User: The target is a helix-turn-helix protein from Lactobacillales: MTENGGARIDKQAARDRATDKSSQILLKIRQSKNLSQAQLAEISGRKQSYISRVESKQQNISLSTLEEIVGSVGGTLHMSIDL

The starting binder is a nanobody, numbered sequentially along its chain: EVQLVESGGGLVQAGGSLRLFCAASGFTFSNYSMAWLRQAPGKRREWVAYILDLHLLIMADSVKDRFTISRDNAKNTVSLQMNSLKPEDTAIYFCARWEIAKDPSGNPVAGGLTYWGQGTQVTVSS

Co-folded model of the target and the binder:
């Protein structure tokens, strides 16, 4: 067995993709509803600083939190995978 | 140059279906999120659906059970399948490439949709 025979994952690349998608989702939400960061924070029950950090790719977001934020503005997040 | 051309609109009776298409050119299509928006007479433009990639999309709650957005990165197209159409779905439908604007410091901010198609009219009669 080689050291590279197991599942080696580029954790930084995965983290970067996740934070980028989360940022895009929040920015799209705010644009679609013409909301400031403060307004989205109020509607979603989050602090403005949290919204700012997620949008600037400084903070990961859980799927449950993302669903809550999308739902707070009348949207539905849909995700799928191929197997 | 970036071009987005919508097609597939028309007149349909309530309960009917239409499929809209958007042909994209002038950019690396697979690198961008795409959207459908609509504007009814006398109303502000509203979002209908975003597609970030093949597996991640956001539908407006008003259409989530009736409309489906999809993309074909090989053909540079975005589609909107519209089922169970209602008179309130009457609008001009626009395909758009979503842009994330940046402030002078390079930080992402809520931007505008920079590129729009000319739109395709959907009219749903009762």

How does it sit?

Model: All structures and binding effects here are predicted from modelled interfaces, not measured. The binder's CDR2 and adjoining framework run along a target strand, with H55, L57, M59 and D61 making backbone hydrogen bonds to target S80, H78, T76 and G74, respectively. Side chains from all three CDRs meet the target helix spanning K21 to Q31.

User: Binder L57 also rests against target H78. Is L57S harmful or helpful?

Model: Helpful, the predictions suggest, so this variant becomes the incumbent, the best design so far. S57 gives up the packing but keeps the backbone bond. Leucine's bulk seems dispensable, though the contacts don't explain the gain.

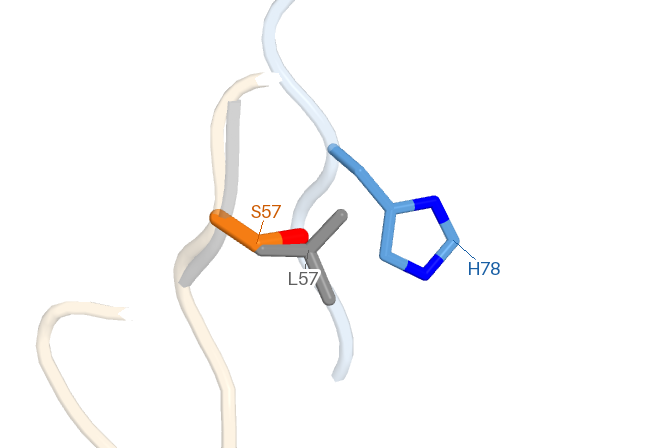
L57S beside target H78, with the old side chain gray, the new one orange and target residues blue. In every panel, a dashed line is a polar contact in that particular model; the text counts only contacts that most of the models share.

User: Binder D53 forms a salt bridge with target K21. Tell me plainly whether D53Y helps or harms binding.

Model: It harms predicted binding greatly, and the variant has no reliable placement on the target. Tyrosine is bulky and neutral, so losing the charge pair is a likely cause.

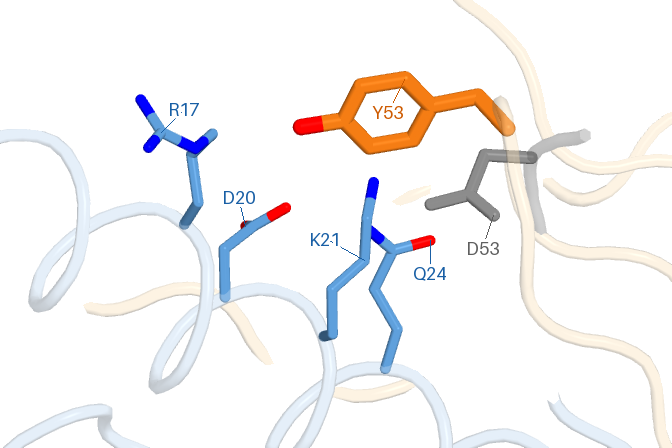
D53Y overlaid on the incumbent's pose, near target D20, K21 and Q24.

User: Binder S57 bonds to target H78's backbone, I58 touches target I25 and L77, and G112's backbone bonds to target Q31. True or false: S57A/I58R/G112A would cost some binding.

Model: True, a large loss is predicted, with no dependable pose. I suspect arginine, which brings charge into a hydrophobic patch, but no mutation is isolated.

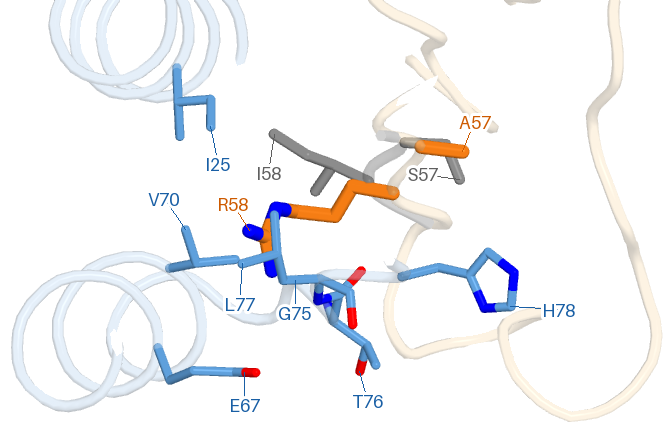
I58R and S57A overlaid on the incumbent's pose, near target I25, L77 and H78.

User: Binder L56 nestles against target K21, L77 and M79, while N107 grazes target S56. Is L56F/N107L harmful or helpful?

Model: Harmful, going by the predictions. The new contacts are uncertain. A rigid ring may fit poorly in leucine's space, though N107L could contribute.

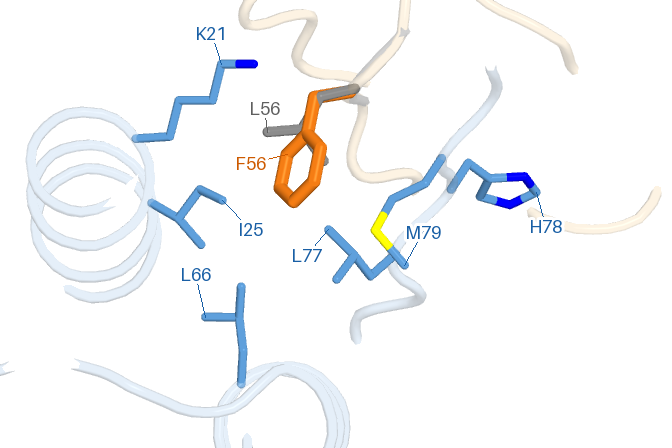
L56F with target K21, L77 and M79.

User: Binder S33 hydrogen-bonds to target Q24 and K28, L52 touches target K21, Q24 and I25, and L56 sits as before. Does S33Q/L52E/L56M help or harm?

Model: It harms computed binding badly, leaving no clear pose. Glutamate may be unwelcome beside the target's nonpolar I25, but the three effects can't be separated.

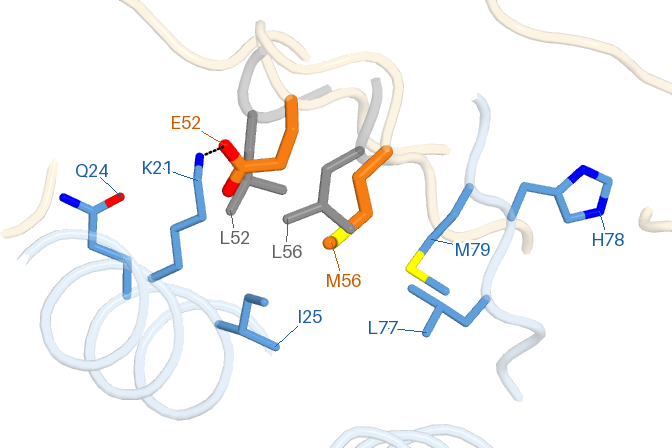
L56M and L52E with target K21, Q24, I25 and M79.

User: Binder S57 has its backbone bond to target H78, and I100 lies against target Q24 and L27. True or false: S57Y/I100R would cost binding.

Model: False; predicted binding rises sharply, and this becomes the incumbent. Y57 keeps the backbone bond and adds packing against H78. R100 still touches Q24 and forms a salt bridge with target D20, which plausibly outweighs the repulsion from nearby target K57.

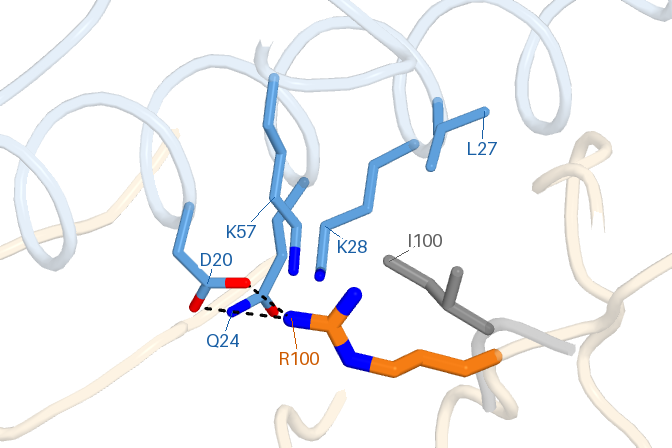
I100R with target D20, Q24, L27 and K57.

User: Binder D53 pairs with target K21, L56 contacts target K21, I25, L77 and M79, and Y57 leans on target H78. Is D53I/L56A/Y57R harmful or helpful?

Model: Very harmful in the predictions, with no trustworthy pose. Removing a salt bridge while shrinking a hydrophobic side chain probably strips away too much of CDR2's support.

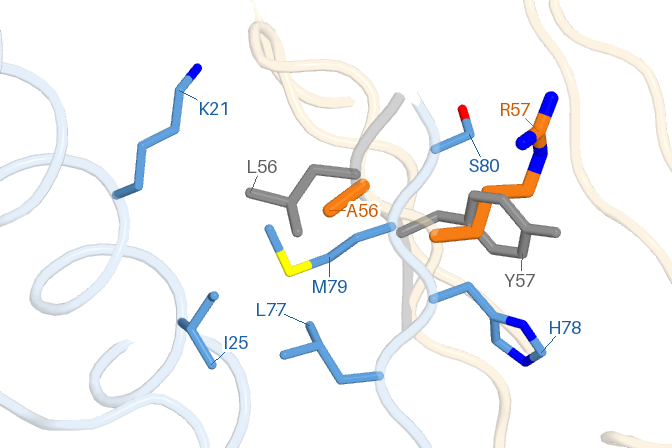
L56A and Y57R overlaid on the incumbent's pose, near target I25, H78 and M79.

User: Alongside D53's salt bridge, binder H55 hydrogen-bonds to target S80 and D82, and I58 touches target I25. Tell me plainly whether D53Q/H55K/I58F helps or harms.

Model: It harms, by a wide computed margin, and the placement is unresolved. Glutamine lacks the charge, lysine may miss histidine's bonds, and phenylalanine may crowd its site.

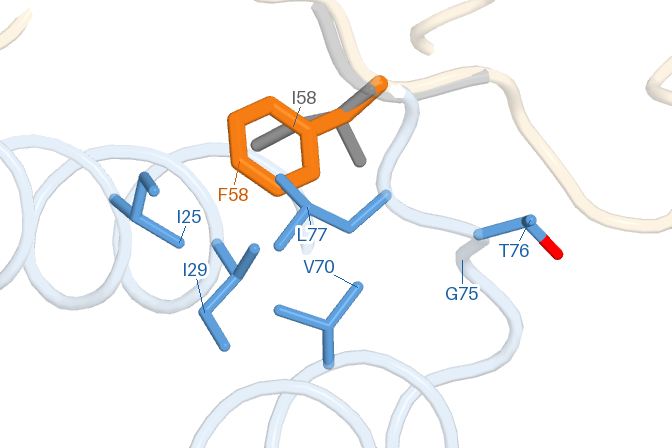
I58F overlaid on the incumbent's pose, near target I25, V70 and L77.

User: Binder I58 meets target I25, and L113 meets target Q31. True or false: I58W/L113Q would cost binding.

Model: True, much of the predicted binding goes, and no convincing pose emerges. Tryptophan may be too large between the target's helix and strand, although L113Q could also matter.

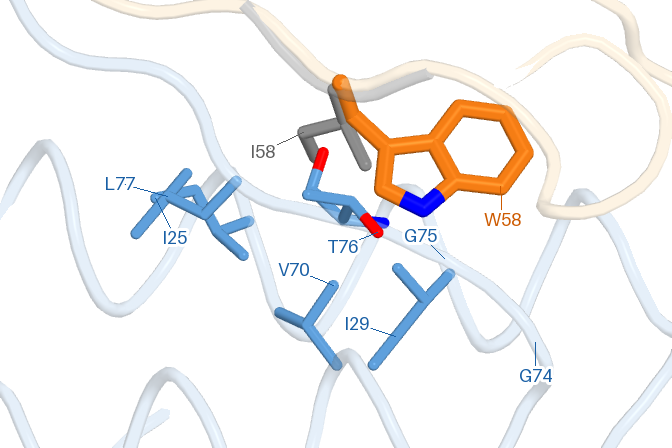
I58W overlaid on the incumbent's pose, near target I25, I29 and V70.

User: Binder H55 bonds to target S80 and D82, while M59 pairs with target T76's backbone and touches H78. Is H55I/M59Y harmful or helpful?

Model: Strongly harmful, as modelled, with contacts too uncertain to read. Isoleucine's side chain cannot replace histidine's hydrogen bonds, which may explain part of the loss.

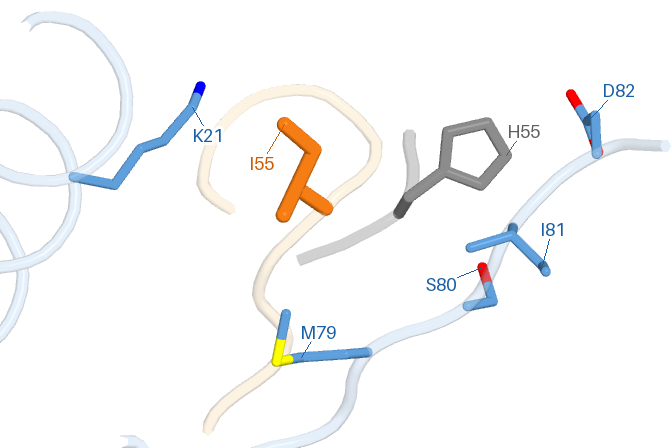
H55I overlaid on the incumbent's pose, near target S80, I81 and D82.

User: Binder L52 now touches target Q24 and K28, I58 target I25, and P108 target S56. Does L52Y/I58T/P108S help or harm?

Model: It harms expected binding severely, and the binder cannot be placed reliably. All three mutations make packing residues more polar, perhaps spoiling their fit.

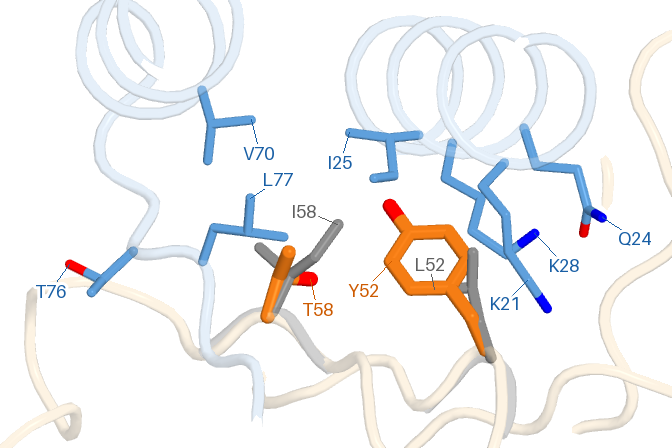
L52Y and I58T overlaid on the incumbent's pose, near target Q24, I25 and K28.

User: Binder W98 lies across target L27 and K28, and V109 brushes target L27 and R30. True or false: W98Q/V109Y would cost binding.

Model: True, the predicted loss is large. Q98 hydrogen-bonds to target Q31, while Y109 finds no lasting partner. Binder H55 gains contact with target I81, and P108 leaves target S56. One hydrogen bond probably cannot replace tryptophan's broad packing surface, though W98Q isn't tested alone.

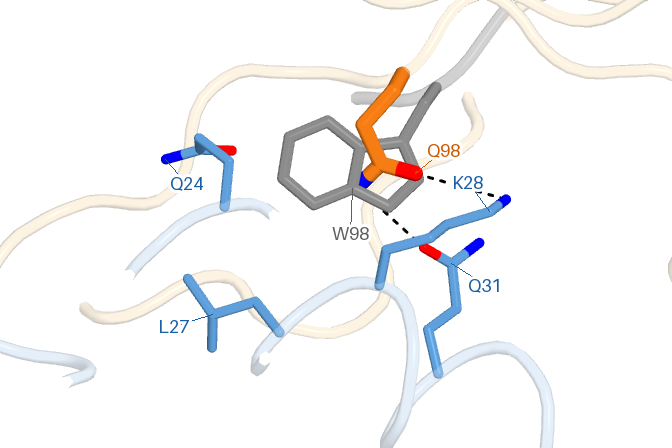
W98Q with target L27, K28 and Q31.

User: Binder Y50 touches target K28 and bonds to Q31, H55 bonds to target S80 and D82, and Y57 rests on target H78. Is Y50D/H55I/Y57L harmful or helpful?

Model: Very harmful, by prediction, with no settled pose. Both variants carrying H55I fare badly, which casts suspicion on it, but losing Y50's ring could matter too.

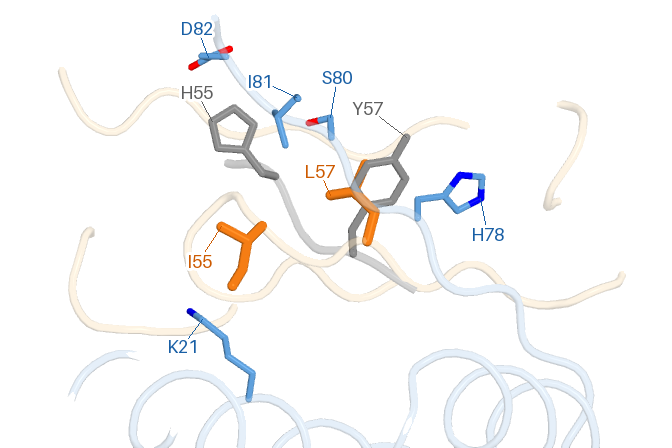
H55I and Y57L overlaid on the incumbent's pose, near target H78, S80 and D82.

User: Binder R100 pairs with target D20, touches Q24 and sits near K57. Tell me plainly whether R100I helps or harms.

Model: It harms predicted binding greatly. I100 packs against target Q24 and L27, and binder H55 picks up target I81, but the salt bridge is gone. This lone reversal suggests that arginine drove much of the S57Y/I100R gain.

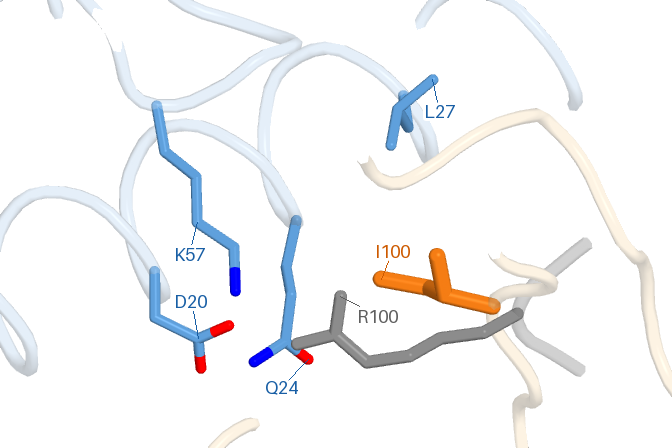
R100I with target D20, Q24, L27 and K57.

User: Binder Y50 contacts target K28 and Q31, L52 target Q24 and K28, and A110 target Q31. True or false: Y50E/L52M/A110I would cost binding.

Model: True, computed binding drops steeply. E50 touches target K28 and bonds to S32, M52 meets target I25, and I110 reaches target L27, R30 and Q31. Despite further new packing elsewhere, binder R100 loses target D20 and binder I58 loses target I25. The added contacts seem worth less than those displaced.

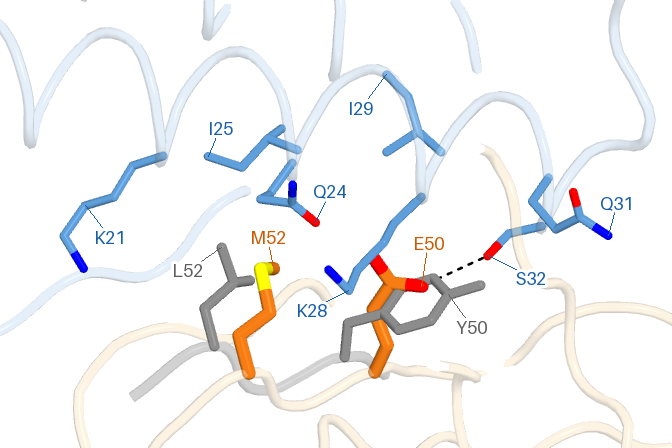
L52M and Y50E with target I25, K28 and S32.

User: Binder S33 hydrogen-bonds to target Q24 and K28, Y57 packs and bonds with target H78, and G112 skims target Q31. Is S33D/Y57S/G112F harmful or helpful?

Model: Helpful, according to the predictions, making this the incumbent. D33 forms a salt bridge with target K28, S57 keeps the backbone bond, and F112 makes no consistent target contact. Binder Y50 and W98 gain hydrogen bonds to target S32 and Q24, while H55 and L56 lose packing against target D82 and L77. The new charge pair is a plausible cause, but it isn't isolated.

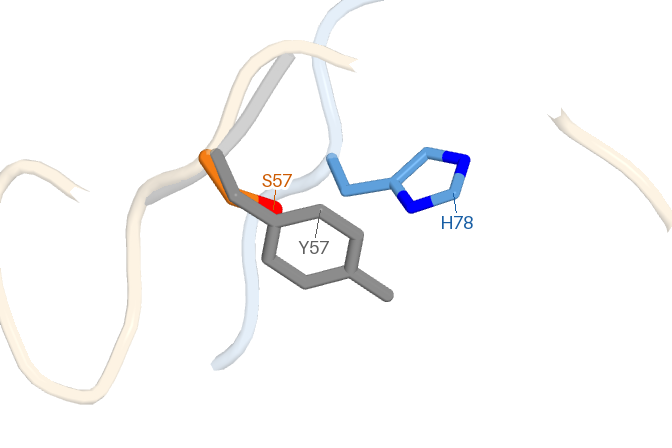
Y57S beside target H78.

User: Which design is best overall?

Model: The one carrying S33D/L57S/I100R/G112F, predicted to bind far better than the start: EVQLVESGGGLVQAGGSLRLFCAASGFTFSNYDMAWLRQAPGKRREWVAYILDLHLSIMADSVKDRFTISRDNAKNTVSLQMNSLKPEDTAIYFCARWERAKDPSGNPVAGFLTYWGQGTQVTVSS

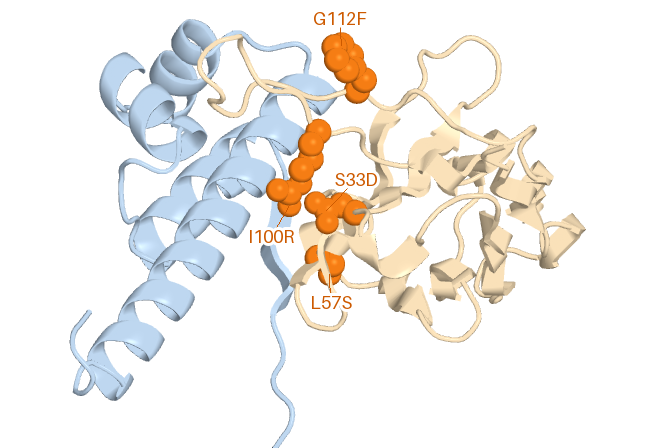
The final complex, with the target pale blue, the binder pale orange and side chains differing from the start as orange spheres.

User: What does this target want from a binder?

Model: The predictions favor complementary charges along the target helix: binder R100 for target D20, D53 for target K21 and, less certainly, D33 for target K28. They also favor backbone pairing with the target strand, where serine suffices at binder position 57 and H55 adds side-chain hydrogen bonds.

For packing, they favor medium-sized aliphatic residues at binder positions 52, 56 and 58, and aromatic rings at 50 and 98, though that evidence comes from combined mutations. They argue against breaking the salt bridges, putting bulky or polar residues at 58, or trading these contacts for extra packing elsewhere.